Client: The target is a DUF721 domain-containing protein from Desulfurella, possibly just one domain of it: MALVDISTATFDLLKDLGLERAVYIVKAKDIFRQLNFDENSVCVLNYKEGTLTLGVCNSIWHQEIENIKDIIIKKLNELSSDLKFDTIVVKEINL

The starting nanobody, numbered sequentially along its chain, is: EVQLVESGGGVVQPGGSLRLSCVASRIILGKVVVAWYRQTPGNQRDWLATIARLGVTFYADSVKGRFTVSRDNAKNTVYLQMNSLRPEDTALYYCRDDTNGYWGQGTLVTVSS

Modelled complex:
Amino acid sequence: MALVDISTATFDLLKDLGLERAVYIVKAKDIFRQLNFDENSVCVLNYKEGTLTLGVCNSIWHQEIENIKDIIIKKLNELSSDLKFDTIVVKEINL
Amino acid sequence: EVQLVESGGGVVQPGGSLRLSCVASRIILGKVVVAWYRQTPGNQRDWLATIARLGVTFYADSVKGRFTVSRDNAKNTVYLQMNSLRPEDTALYYCRDDTNGYWGQGTLVTVSS
């Protein structure tokens, strides 16, 4: 049984219980992973109402994400069927 | 004066390959985001591929798997390798320094039997 099928049923249950934000955070992580960034350098910290928060490992990656955030947003919106991505917030963290 | 110069365009049959080059003066292409675009008559320029400073690459769905962007920092050159070319790939191809907003003048690619 493919995990995607099980995850879809879980997604619908969580929406029915009013836990939609937690569901969207999981979906945002799955969509972002498709961009194939190095997980030791960049990760998803949060998603809320069009704002994706990314953690980066240092200031060099902070600058890189800032330089390409428009194309990241474009690609995320192309990959997503039901989430929108309007803004990226970048935070430097220990990864 | 900053200048971006594309070359390598030409006429090729469907299924063929070309490699475009973008050479820059007065900017270091390894320190900026560089992208490739193309334009057909009567249309806006379409984004194709991007290579960022740390080497992350992105592709439009229409060219993913057929086109590859790369950079040679020693030659201050960004390349677009185009494989499996189709008649609809016929266009004027531009490189752009997306960080600073500088455009090249373009190189023509024609895919025709």

Where does it sit?

Consultant: On a largely helical patch of the target, where hydrophobic L35, F37, I60, W61, I68 and I71 lie near polar N36, E64, N67 and K75. The nanobody approaches mainly through CDR2, with help from CDR1 and the framework. All structures and binding effects here come from computation, not measurement.

Client: Take V to A at position 33, in CDR1, with R to L at position 53, in CDR2. V33 rests on target N67 and I68, while R53 hydrogen-bonds to target E64 and the backbone of I60. Is affinity likely to rise or fall?

Consultant: Likely to fall sharply, and no reliable pose emerges. Alanine offers less hydrophobic surface and leucine's side chain cannot hydrogen-bond, so either could be responsible.

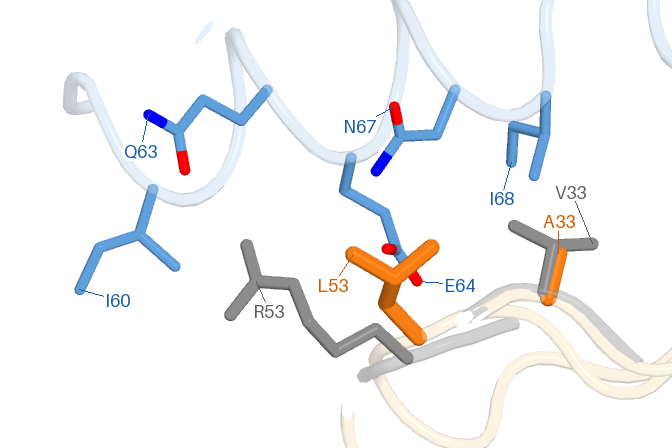
V to A at position 33 and R to L at position 53, overlaid on the earlier pose near I60, E64, N67 and I68, with old side chains gray, new ones orange and target residues blue. Throughout, dashed lines are the polar contacts of just the one model drawn; the text counts only contacts that most of the models share.

Client: Pair R to L at position 53 with G to N at position 55, where glycine grazes target E64. Should this variant keep, gain or lose binding?

Consultant: It is predicted to lose binding, with no dependable pose. Removing a positive charge near acidic E64 may hurt, but asparagine's share is unknown.

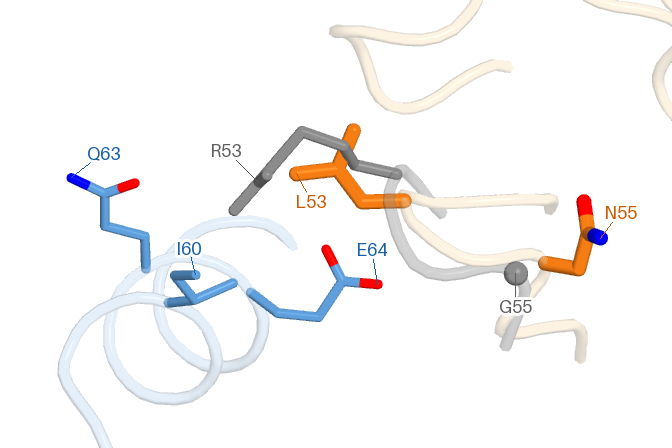
R to L at position 53 and G to N at position 55, overlaid on the earlier pose near target I60, Q63 and E64.

Client: Try G to M at position 55, beside target E64, and Y to H at position 59, whose backbone hydrogen-bonds to target K75. The predicted effect?

Consultant: Decline. The placement is uncertain, and the old contacts don't explain why, since histidine could offer the same backbone bond.

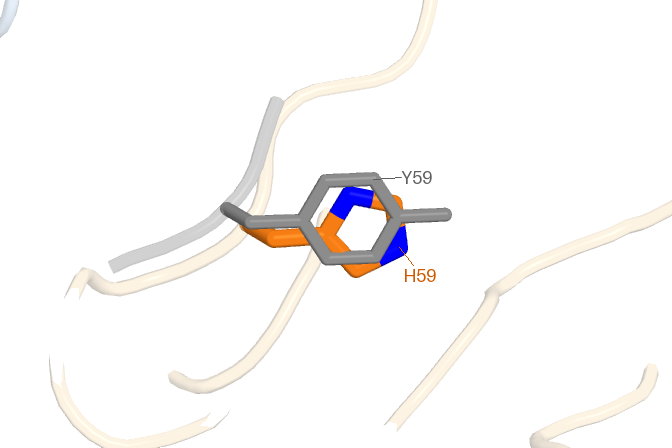
Y to H at position 59, with no target residue close enough to draw.

Client: Consider V to Y at position 56 and F to V at position 58, both in CDR2. V56 lies against target F37 and W61, and F58 against F37, I68, I71 and I72. More affinity or less?

Consultant: Much less, by prediction, with no convincing pose. Tyrosine may crowd a valine-sized space, while valine may leave the ring's broad patch uncovered.

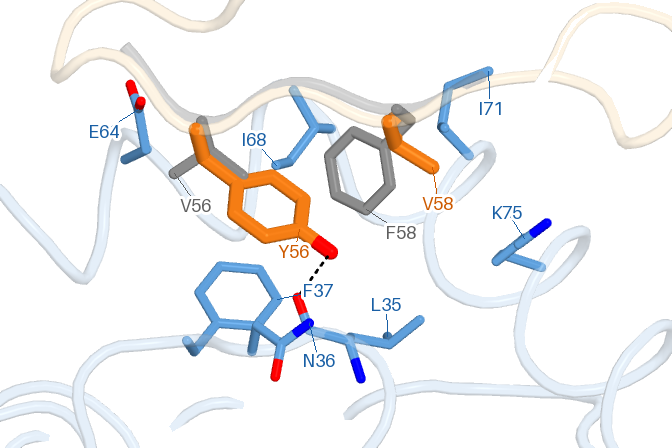
V to Y at position 56 and F to V at position 58, near target F37, E64, I68 and I71.

Client: Against those same hydrophobic residues, what is expected of binding with V to I at position 56 and F to L at position 58?

Consultant: A loss, and the pose is unresolved. Both swaps stay hydrophobic, which suggests shape matters too.

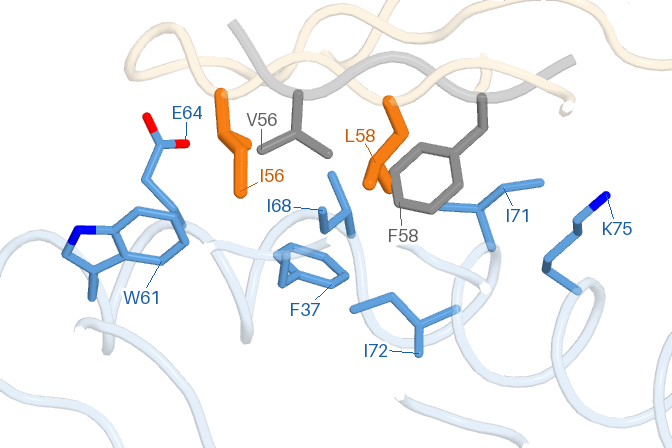
V to I at position 56 and F to L at position 58, near target F37, W61, I68 and I71.

Client: Combine R to K at position 53, by target I60 and E64, with F to L at position 58, on the patch around target F37. Your forecast?

Consultant: Decline, and a steep one, without a trustworthy pose. Lysine preserves the charge, and both variants with L58 fare poorly, so I suspect the missing ring. The starting nanobody remains the best design so far.

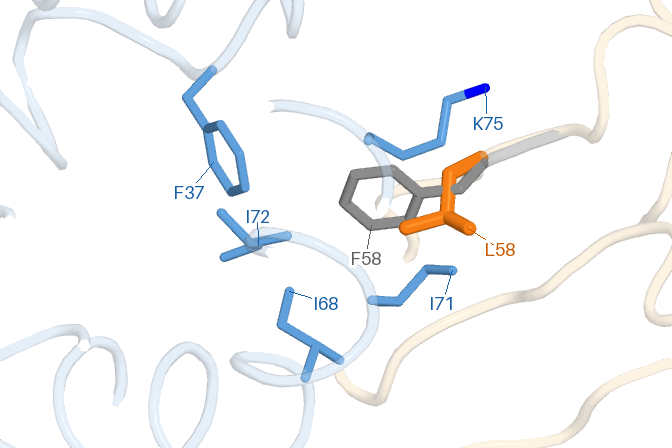
F to L at position 58, overlaid on the earlier pose near target F37, I68, I71 and I72.

Client: Take V to I at position 33 and G to Q at position 55. The valine touches target N67 and I68, and the glycine skims E64. Is affinity likely to rise or fall?

Consultant: Likely to rise greatly, so both swaps carry into the best design so far. I33 meets target I68 and I71, and the backbones of binder Q55 and V56 now hydrogen-bond to target E64.

The pose also shifts. Binder W47 trades target I71 for L35, binder L54 trades target W61 for Q63, and binder A52 leaves target I68. Isoleucine's extra carbon plausibly fills the hydrophobic surface better, though the swaps aren't tested separately.

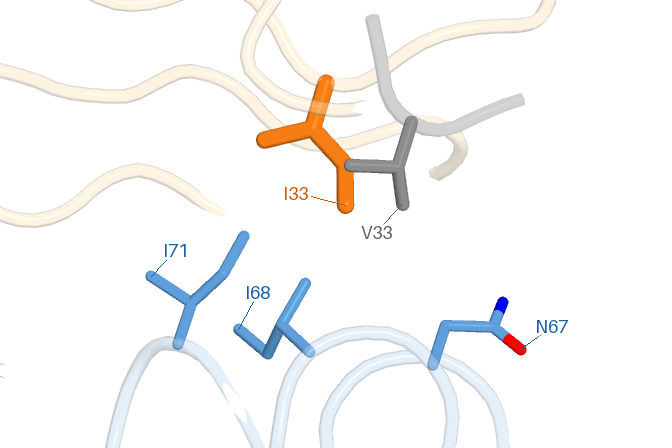
V to I at position 33, near target N67, I68 and I71.

Client: From there, try I to L at position 33 and F to E at position 58. I33 sits on target I68 and I71, and F58 now on L35, F37, I68 and K75. Is binding kept, gained or lost?

Consultant: A heavy loss is expected, with no reliable pose. Burying a charge among hydrophobic residues is probably costly, even with K75 nearby. Leucine's different branching may contribute.

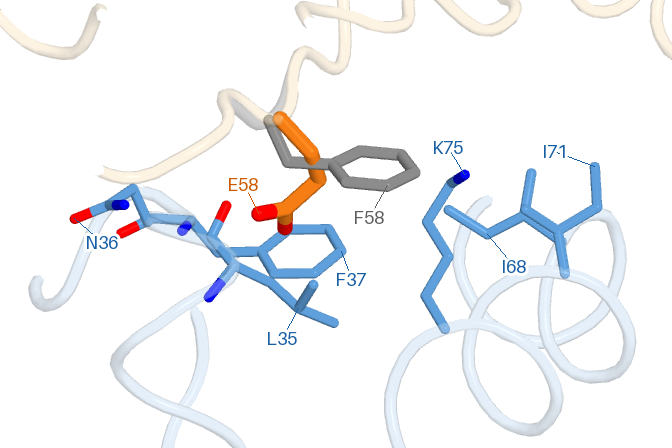
F to E at position 58, overlaid on the earlier pose near target L35, F37, I68 and K75.

Client: What about L to T at position 54 with F to L at position 58, on that same patch? L54 contacts target I60, Q63 and E64, and its backbone bonds to E64. One word?

Consultant: Decline, predicted to be large. The model cannot place this variant with confidence. Both side chains shrink, probably thinning the hydrophobic contact.

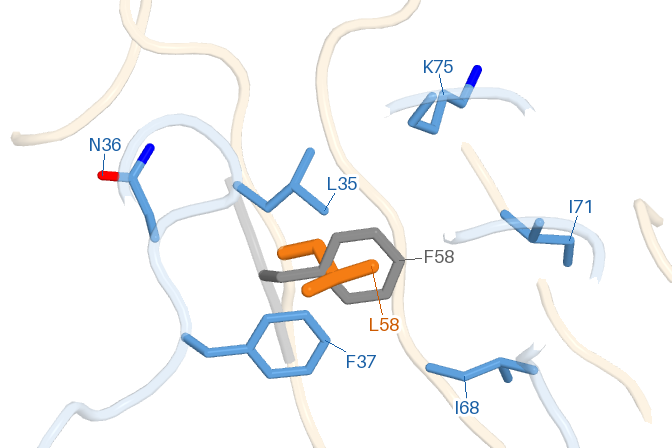
F to L at position 58, near target L35, F37, I68 and K75.

Client: Consider R to K at position 53 and Q to G at position 55. Both old residues hydrogen-bond to target E64 through their backbones. More affinity or less?

Consultant: More, by prediction, and this becomes the best design so far, carrying I33, K53 and the original G55. Both backbone bonds persist, so the contacts don't explain the gain. Glutamine appears dispensable, which points toward I33 as the source of the earlier improvement.

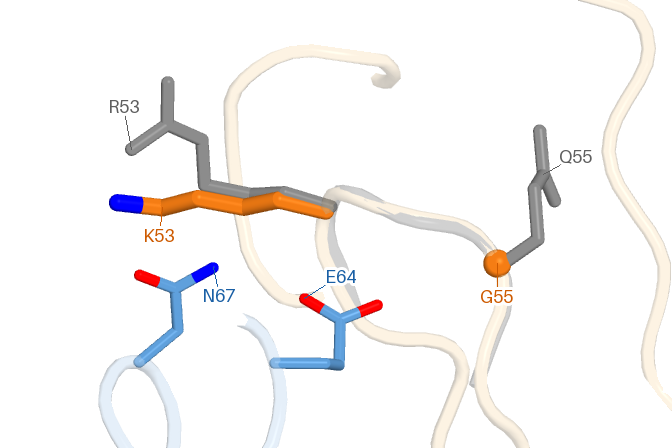
R to K at position 53 and Q to G at position 55, near target E64 and N67.

Client: On that design, try I to Q at position 33, against target I68 and I71, and A to H at position 52, a CDR2 residue resting on target E64. What is expected of binding?

Consultant: A major loss, with no settled pose. Glutamine brings a polar amide to a hydrophobic surface, and histidine may be too bulky for alanine's space.

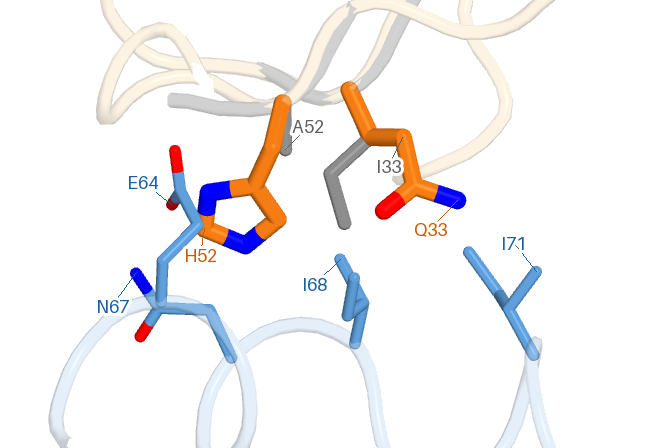
I to Q at position 33 and A to H at position 52, overlaid on the earlier pose near target E64, I68 and I71.

Client: At those same contacts, take I to T at position 33 and A to S at position 52. Your forecast?

Consultant: Decline, by a wide margin. S52 hydrogen-bonds to target E64, but T33 only brushes I68. The pose moves, giving binder L54, F58 and Y59 new contacts, while binder W47 loses target L35 and K75, and K53 loses its bond to E64. An added hydrogen bond apparently cannot offset these losses.

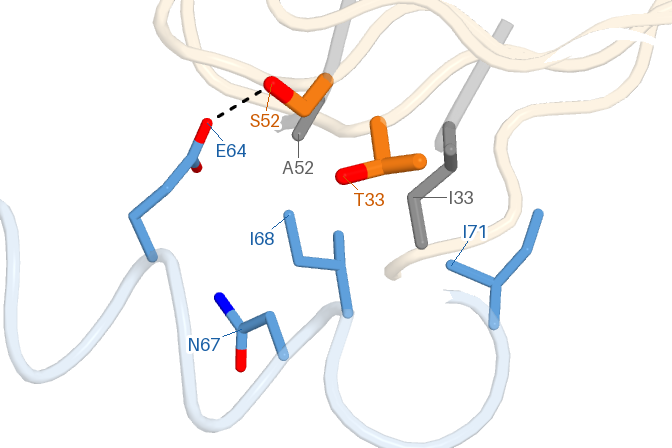
I to T at position 33 and A to S at position 52, near target E64, N67, I68 and I71.

Client: Try L to K at position 54 and V to I at position 56. L54 touches target I60 and Q63, V56 touches F37 and W61, and both contact and hydrogen-bond to E64. Is affinity likely to rise or fall?

Consultant: Likely to fall a long way, and the pose is uncertain. Lysine might seem suited to E64, but it may cover I60 poorly, and isoleucine may crowd the aromatic rings.

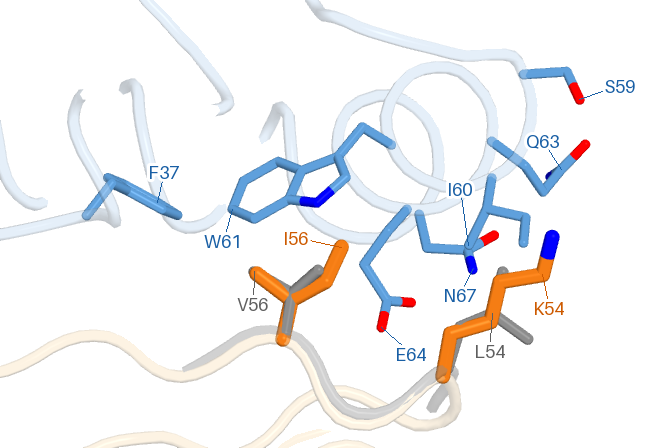
L to K at position 54 and V to I at position 56, overlaid on the earlier pose near target F37, I60, W61 and E64.

Client: Take T to A at position 57 with F to L at position 58. T57 skims target N36 and F37, while F58 spans L35, F37, I68 and K75. Is binding kept, gained or lost?

Consultant: A large loss is predicted. A57 keeps the same light contacts, whereas L58 holds target L35 and F37 but no longer reaches I68 or K75. That suggests the ring bridges the patch in a way leucine cannot.

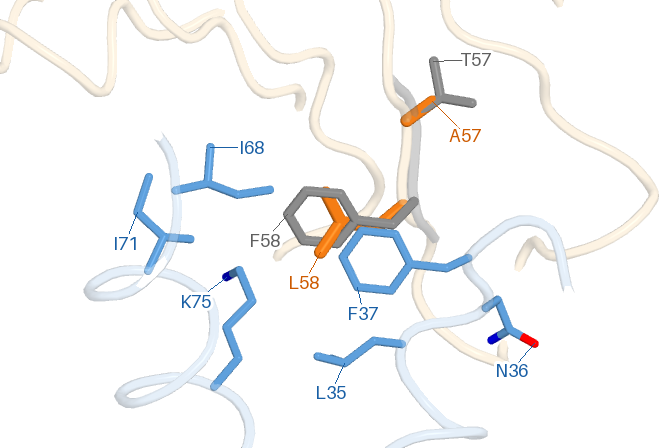
T to A at position 57 and F to L at position 58, near target L35, N36, F37, I68 and K75.

Client: And V to I at position 56, by target F37, W61 and E64, with F to N at position 58, on the neighboring patch? One word?

Consultant: Decline, expected to be severe, with no dependable pose. Asparagine is probably too small and polar there, and isoleucine may add to the cost.

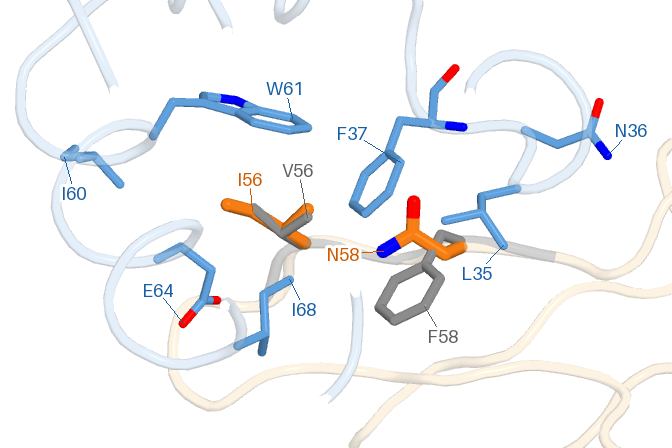
V to I at position 56 and F to N at position 58, overlaid on the earlier pose near target L35, F37, W61 and I68.

Client: Consider G to H at position 55, whose backbone bonds to target E64, and F to W at position 58, against target L35, F37, I68 and K75. More affinity or less?

Consultant: Far less, by prediction, with no convincing pose. Tryptophan stays aromatic but may be too large, or histidine may disturb the loop.

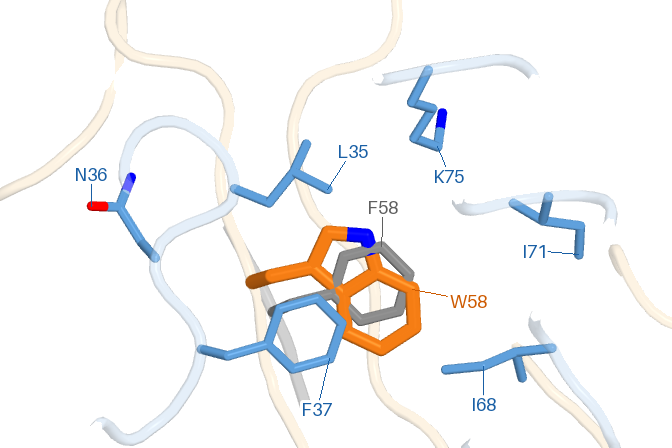
F to W at position 58, near target L35, F37, I68 and K75.

Client: Which design is best overall?

Consultant: The one differing from the start by V to I at position 33 and R to K at position 53. It is predicted to bind far better, with a confidently modelled interface: EVQLVESGGGVVQPGGSLRLSCVASRIILGKVIVAWYRQTPGNQRDWLATIAKLGVTFYADSVKGRFTVSRDNAKNTVYLQMNSLRPEDTALYYCRDDTNGYWGQGTLVTVSS

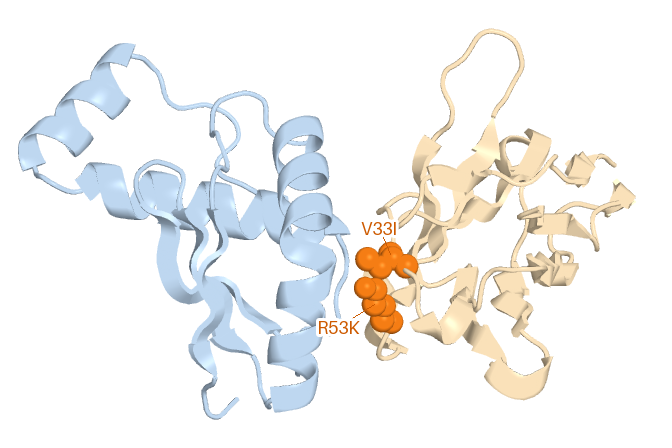
The final complex, with the target pale blue, the binder pale orange and side chains that differ from the start as orange spheres.

Client: So what does this target want from a binder?

Consultant: The predictions favor well-fitted hydrophobic side chains: isoleucine at binder position 33 on target I68 and I71, leucine at 54 on I60, valine at 56 on F37 and W61, and phenylalanine at 58 across L35, F37 and I68. They also favor a CDR2 backbone that hydrogen-bonds to target E64 from positions 53 to 56, with alanine at 52, lysine at 53 and glycine at 55.

Around that core, binder W47 rests on target L35 and K75, the backbone of binder Y59 bonds to target L35 and N36, and binder D61 forms a salt bridge with target R33.

Since the swaps come in pairs, individual blame is tentative. Still, the predictions argue against smaller or polar residues at binder positions 33 and 54, leucine at 53, extra bulk at 52 or 56 and, most consistently, replacing F58.